# Design review: a minibinder against a DUF6924 domain-containing protein

The target was a DUF6924 domain-containing protein from Promicromonosporaceae.

Target sequence: MAAVSNCAARIDPPVDELDLSGVLLRTDYTDDDRFTKVLADSRRPAGAHGVYGAKLLVVEDPCLARITPEQIIELVDVEDFAFVADARSMVDSTLLVVDLFEDSDTYLTAFRVIPEAVFVVEANLVLANLDFADLLDVAGSDGVFRETFGL

Starting binder sequence: MNKEFKEILREMRKELEEKIEEKKLPVEKGFDPETGLMIRASENSDKSISPARHKKDDSLLLLRINGELKEATIEEAWEALEEFVEEVENE

In silico complex, binder last:
Amino acid sequence: MAAVSNCAARIDPPVDELDLSGVLLRTDYTDDDRFTKVLADSRRPAGAHGVYGAKLLVVEDPCLARITPEQIIELVDVEDFAFVADARSMVDSTLLVVDLFEDSDTYLTAFRVIPEAVFVVEANLVLANLDFADLLDVAGSDGVFRETFGL
Amino acid sequence: MNKEFKEILREMRKELEEKIEEKKLPVEKGFDPETGLMIRASENSDKSISPARHKKDDSLLLLRINGELKEATIEEAWEALEEFVEEVENE
Repeated sequence: MAAVSNCAARIDPPVDELDLSGVLLRTDYTDDDRFTKVLADSRRPAGAHGVYGAKLLVVEDPCLARITPEQIIELVDVEDFAFVADARSMVDSTLLVVDLFEDSDTYLTAFRVIPEAVFVVEANLVLANLDFADLLDVAGSDGVFRETFGL
Repeated sequence: MNKEFKEILREMRKELEEKIEEKKLPVEKGFDPETGLMIRASENSDKSISPARHKKDDSLLLLRINGELKEATIEEAWEALEEFVEEVENE
């Protein structure tokens, strides 16, 4: 049985066209402190000089609790891709990355990313420097993208 | 995202990869530690290139050449790709 959403209306994230941020959807609402830590770890500056870190436009609405990737496109006005902080994120700190580009061969598939590599995934997808499938190919056999390139 | 520009970027990336393989150029895929962007970089010099989407102007691309970010038209980006190939080939 498909989950029924309690969202009253489709959510329109406040995307600033000058702000090159990936959207992060919070879909687990059981532990605010844990979510805060996962978010902070995902935004932590990286690289040799510590200059860059993920921006992440966070979307929080309890109506998004436990939604599936297919429900994202129905409930949230987001395109290309999204990060998801879900129940597994509360356990292992990884974010889900979902392909939302409908012309993609990998549409609605997903991989996970460790906090240290979130900025790599965000930067390359937001600017369309890579396709989702390119990053999916780099993810390990367990579906987790860990490539930080020595950072 | 404008689907046309995403497909143009895919075509540019594919053409670059085909030239690198055809000519057996010493070019590696790498990630710029300052930006996190995947780049294609010469193994024998500091030359690199990475075209990307311009979010504000559909007639422009962002083009990172040798670490410097520039705005470029689609034609300028194609010229830069050809120039990168020629420069690496002649190293």

All structures and binding changes were predicted computationally, and none was confirmed by measurement.

## Trial 1: F31→Q and K56→R

When F31→Q and K56→R were put into the starting binder, the first parent, predicted affinity fell. Binder F31, on strand 1, had rested against target V120, L130 and F149, and loop residue K56 against target L18. The variant could not be placed reliably. A polar amide probably suited the hydrophobic patch poorly, although the arginine may have contributed. Neither substitution was kept.

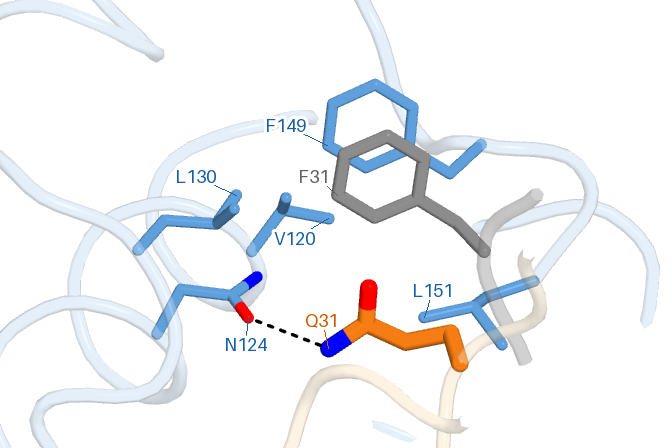
F31→Q near target V120, L130 and F149, with the old side chain gray, the new one orange and target residues blue. Here and below, any dashes link polar atoms that lie close in one sampled model; only those that persist from model to model count as bonds in the text.

## Trial 2: F31→L and L37→K

The F31→L, L37→K variant greatly underperformed the parent in predicted binding. Binder L37, on strand 2, had lain against target A123, N124 and L127. No dependable pose emerged, but lysine plausibly brought charge onto a largely nonpolar surface while leucine filled less space than the F31 ring. The parent was retained.

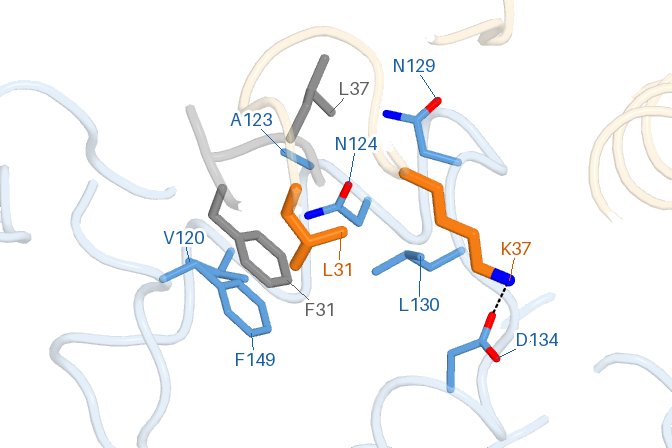
F31→L and L37→K near target V120, A123, N124, L130 and F149.

## Trial 3: P33→I and M38→E

P33→I with M38→E likely made a much looser binder, and the pair was dropped. Binder loop residue P33 had only grazed target G47, A48, Y52 and L151. Binder M38, on strand 2, had hydrogen-bonded through its backbone to target N124 and N129 and touched L130. The new arrangement was uncertain. A carboxylate beside that leucine may have been costly, as may the loss of proline's rigidity.

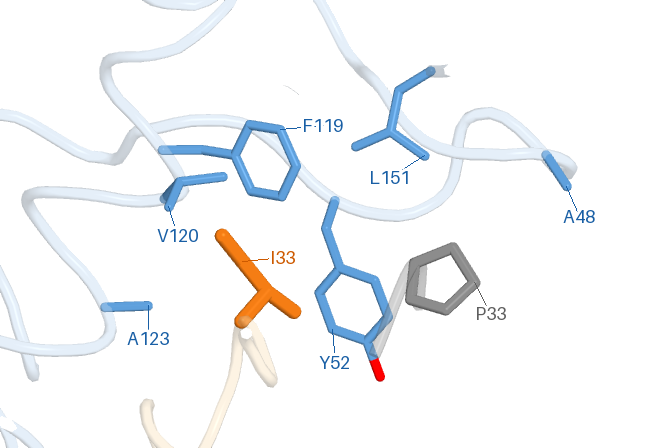
P33→I overlaid on the parent's pose, near target A48, Y52 and L151.

## Trial 4: F31→L and E34→S

With F31→L and E34→S in the binder, predicted affinity fell sharply, so the parent stayed. Binder loop residue E34 had leaned on target Y52. Both substitutions shortened side chains, which presumably left that tyrosine and the patch around target V120 less well covered, though no trustworthy complex was available to show it.

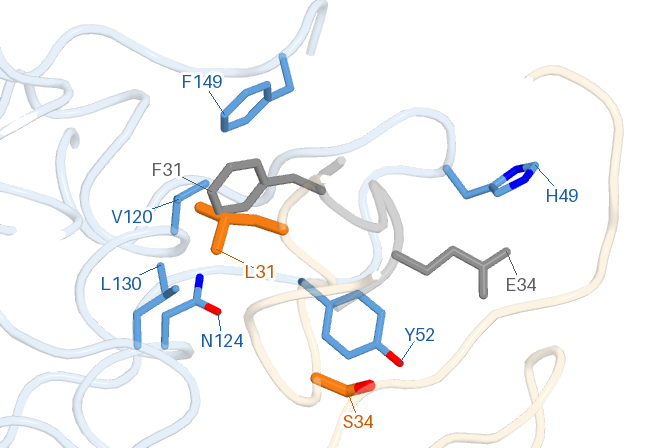
F31→L and E34→S overlaid on the parent's pose, near target Y52, V120 and F149.

## Trial 5: R13→Y and K55→S

The R13→Y, K55→S variant trailed the parent in modelled binding and was set aside. From helix 1, binder R13 had hydrogen-bonded to the backbone of target A128 and N129, touched N129 and L130, and formed a salt bridge with D131. The binder's loop residue K55 had touched target L20. The new contacts were unresolved, but tyrosine cannot replace arginine's charge, which could explain part of the decline.

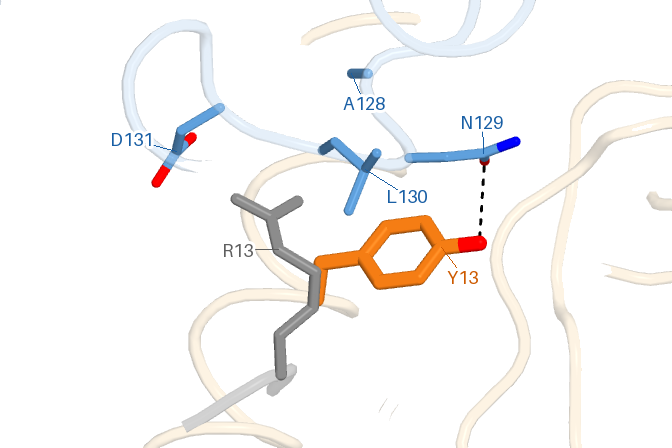
R13→Y near target A128, N129, L130 and D131.

## Trial 6: L37→N and M38→E

L37→N together with M38→E was predicted to loosen binding. These neighbors on binder strand 2 had covered target A123, L127 and L130. With both made polar, no clear pose was found, suggesting that the strand needed nonpolar packing as well as backbone hydrogen bonds. The parent was unchanged.

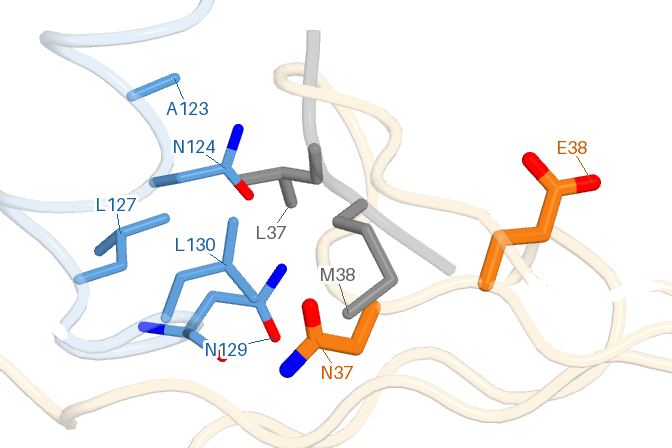
L37→N and M38→E overlaid on the parent's pose, near target A123, N124, L127 and L130.

## Trial 7: L9→D and E34→Y

When L9→D and E34→Y were introduced, computed affinity dropped steeply, and both were discarded. Binder L9, on helix 1, had met target A128, while binder E34 had met target Y52. The variant's placement was unreliable. Aspartate favors helices less than leucine and offers little nonpolar surface, so it was a plausible cause, but its effect was not separated from the tyrosine's.

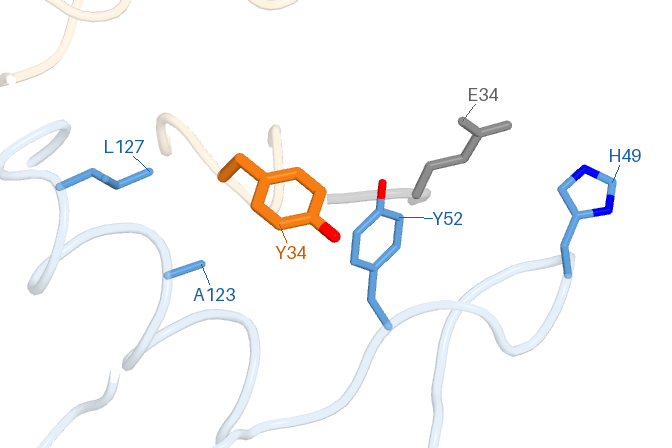
E34→Y overlaid on the parent's pose, near target H49 and Y52.

## Trial 8: G36→I and M38→W

The G36→I, M38→W variant underperformed the parent in predicted binding and was not kept. The backbones of binder G36 and M38 had both hydrogen-bonded to target N124. Added bulk may have held strand 2 too far away for those bonds, though no firm pose confirmed this.

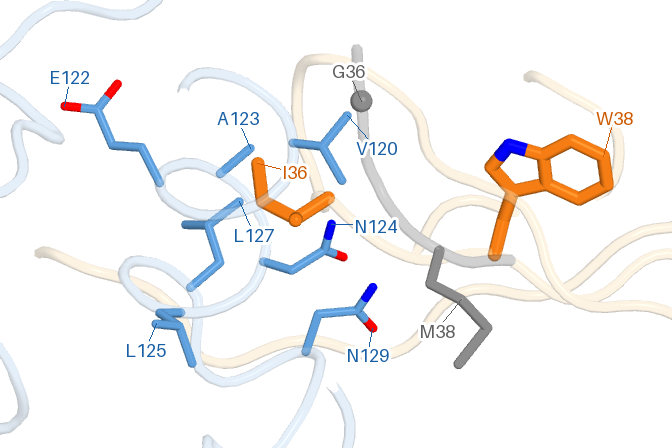
G36→I and M38→W overlaid on the parent's pose, near target V120, A123, N124 and N129.

## Trial 9: F31→D and E34→F

F31→D with E34→F likely gave a looser binder than the parent, which was retained. The pair put a charge at the binder position facing target V120, L130 and F149, and a ring at the one facing Y52. The resulting geometry was uncertain. Any benefit from aromatic packing apparently did not offset the loss of the original ring.

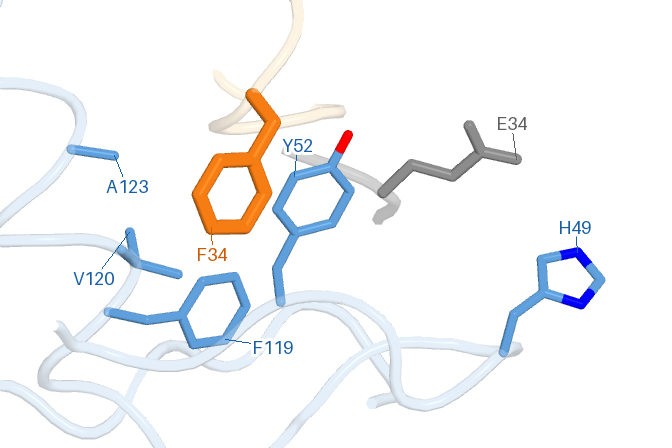
E34→F overlaid on the parent's pose, near target H49, Y52 and F119.

## Trial 10: F31→H and M38→G

Putting F31→H and M38→G into the binder lowered predicted affinity substantially. Both original side chains had touched target L130, and the variant had no well-defined pose. Histidine is more polar than phenylalanine, and glycine removes the side chain and makes strands more flexible, so the shared hydrophobic contact probably suffered. Neither was carried forward.

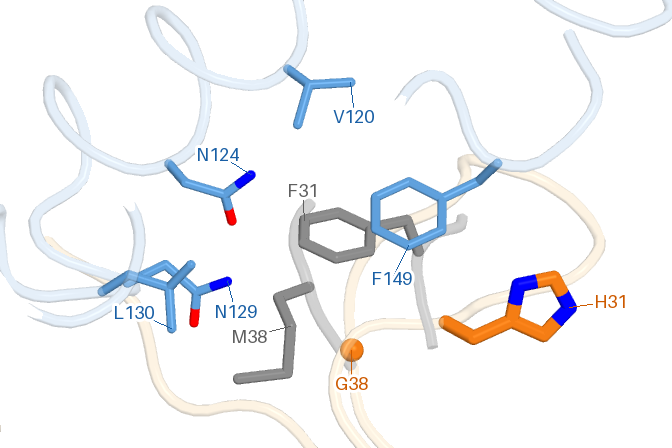
F31→H and M38→G overlaid on the parent's pose, near target V120, L130 and F149.

## Trial 11: A41→K and A72→V

The A41→K, A72→V variant far outperformed the parent in predicted binding and became the new parent. Neither binder position, 41 on strand 2 or 72 in a loop, touched the target consistently before or after.

The pose shifted, however. On helix 1, binder K6 gained packing against target V126, binder L9 against target L127, and binder R10 against target A128. Binder K3 and K6 stopped packing against target D103 and F101, respectively, and binder R10 lost its salt bridge to target D131. The substitutions may have acted indirectly through the binder's fold, but the contacts did not show how, or which one mattered.

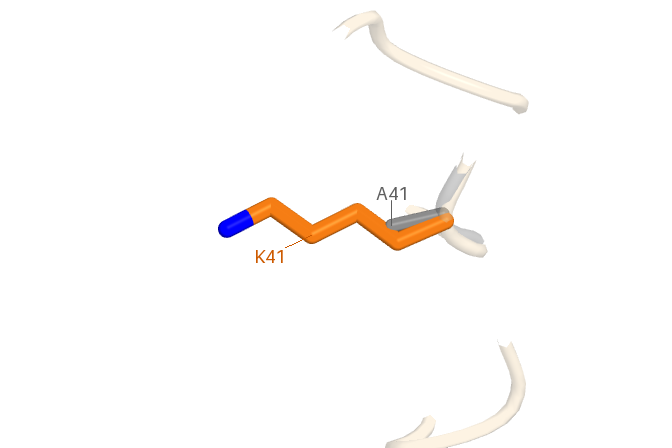
A41→K with the old binder overlaid on the new pose and no target residue close enough to draw.

## Trial 12: F31→M and E34→Y

F31→M and E34→Y were predicted to make the binder much looser than its new parent. In the shifted pose, binder F31 had contacted target V120, T148 and F149, and binder E34 had contacted target H49 and Y52. The variant could not be positioned with confidence and was dropped. Methionine kept position 31 nonpolar, so either the ring's shape mattered or tyrosine fitted poorly at 34, or perhaps both.

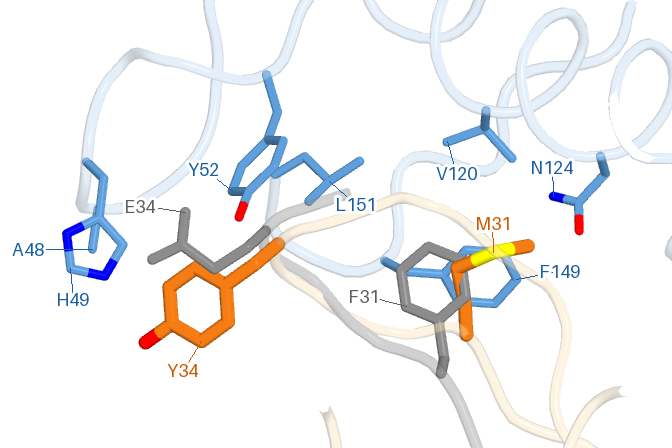
F31→M and E34→Y near target H49, Y52, V120 and F149.

## Trial 13: F31→Q and K56→R

When F31→Q and K56→R were tried again on this parent, predicted affinity fell sharply, and the pair was again discarded. No reliable pose resulted. Binder K56 had by now only brushed target L18, so lost hydrophobic packing against target V120 and F149 seemed the likelier cause, although it was not isolated.

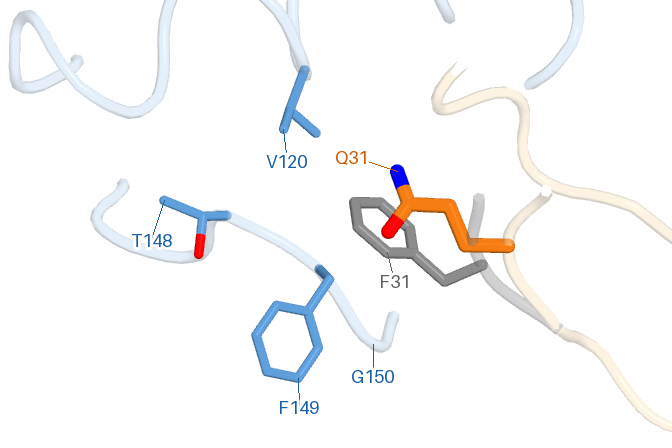
F31→Q overlaid on the parent's pose, near target V120, T148 and F149.

## Trial 14: F31→M and M38→N

The F31→M, M38→N variant fell far short of the parent in computed binding. Binder M38 had kept its backbone bonds to target N124 and N129 and lain against N129 and L130. The variant's contacts were unclear. Asparagine could in principle preserve those bonds, so reduced nonpolar coverage across both positions was a reasonable explanation. The parent stayed.

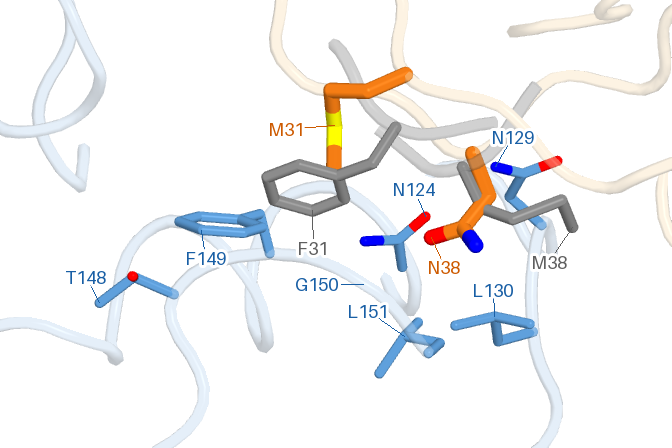
F31→M and M38→N overlaid on the parent's pose, near target N124, N129, L130 and F149.

## Trial 15: F31→W and T35→W

F31→W with T35→W likely made a far looser binder, and neither was kept. Binder loop residue T35 had sat against target Y52. Position 31 remained aromatic, yet no convincing complex emerged. The large indole rings may have crowded the surface around target V120 and Y52 or distorted the binder's loop.

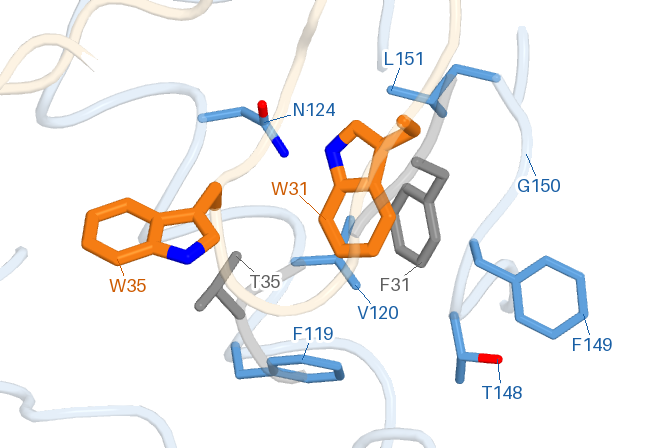
F31→W and T35→W overlaid on the parent's pose, near target F119, V120 and F149.

## Trial 16: R10→V and D57→A

With R10→V and D57→A in place, modelled affinity dropped heavily, leaving the parent unchanged. Binder R10 had formed a salt bridge with target D80 and rested on F101 and A128, whereas binder loop residue D57 had scarcely reached target L18. The new pose was undetermined. Short, uncharged valine could not keep the salt bridge and might have weakened helix 1, making it the stronger suspect.

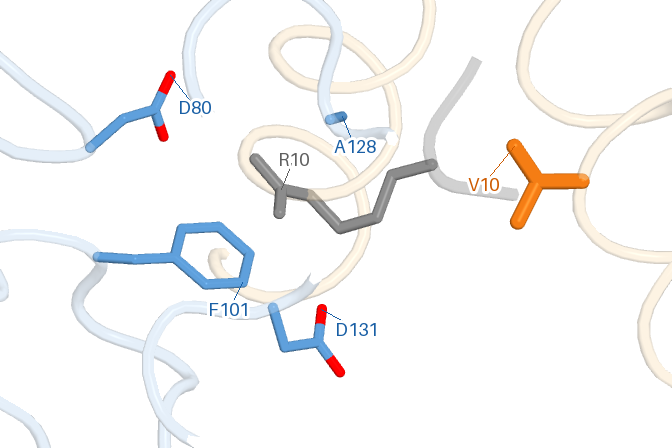
R10→V overlaid on the parent's pose, near target D80, F101, A128 and D131.

## Trial 17: M1→Y and M38→I

The M1→Y, M38→I variant outperformed the parent in predicted binding, and both substitutions were kept. At the binder's N-terminus, Y1 preserved methionine's backbone hydrogen bond with target E17 and its contact with L20, while also reaching L18 and L127. Binder I38 kept the backbone bonds to target N124 and N129 and the packing against L130, and exchanged packing against N129 for F149.

Elsewhere, binder R40 gained hydrogen bonds to target N129, and binder T35 lost contact with target Y52. A broad ring plausibly suited the cluster of leucines, and a nonpolar, strand-favoring isoleucine the L130 and F149 patch, but neither was tested alone.

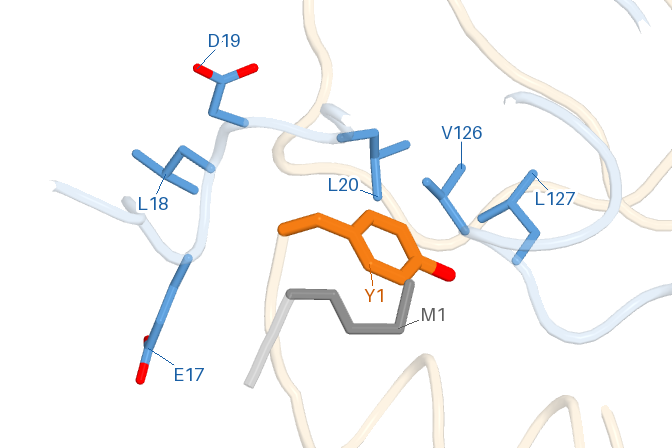
M1→Y near target E17, L18, L20 and L127.

## The resulting design and the target's preferences

The best design carried M1→Y, M38→I, A41→K and A72→V. It had a confidently modelled interface and was predicted to bind far better than the start.

Final binder sequence: YNKEFKEILREMRKELEEKIEEKKLPVEKGFDPETGLIIRKSENSDKSISPARHKKDDSLLLLRINGELKEVTIEEAWEALEEFVEEVENE

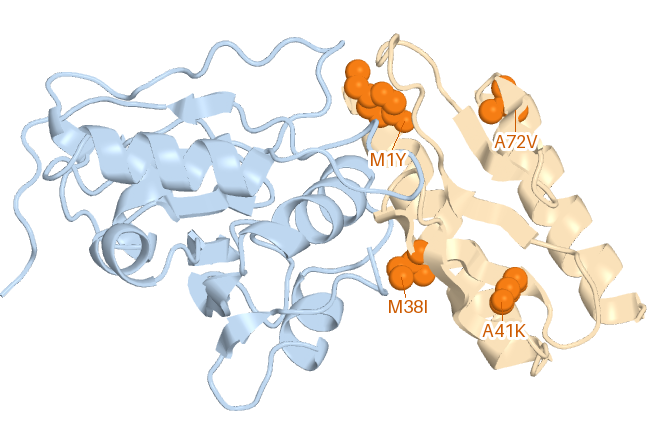
The final complex, with the target pale blue, the binder pale orange and side chains that differ from the start as orange spheres.

The predictions favored a binder strand held to target N124 and N129 by backbone hydrogen bonds, with glycine at 36, leucine at 37 against target A123 and L127, and a medium-sized nonpolar residue, isoleucine or methionine, at 38 against target L130. They also favored phenylalanine at binder position 31, over target V120 and F149. Every variant that replaced it did worse, even with another nonpolar or aromatic residue.

On helix 1, the preferred design met the target's acids with positive side chains: binder K3 paired with target E79, binder K6 and R10 with target D80, and binder R13 and K14 with target D131. Binder L9 and an aromatic residue at position 1 covered target leucines, and binder E34 stayed against target Y52. Binder K41 and V72 were favored together, despite lacking steady contacts.

The predictions argued against polar or charged residues at binder positions 9, 31, 37 and 38, glycine at 38, much greater bulk at 31, 35, 36 or 38, and replacing R10, R13 or E34. Because every trial paired substitutions, each preference at a single position remained an inference.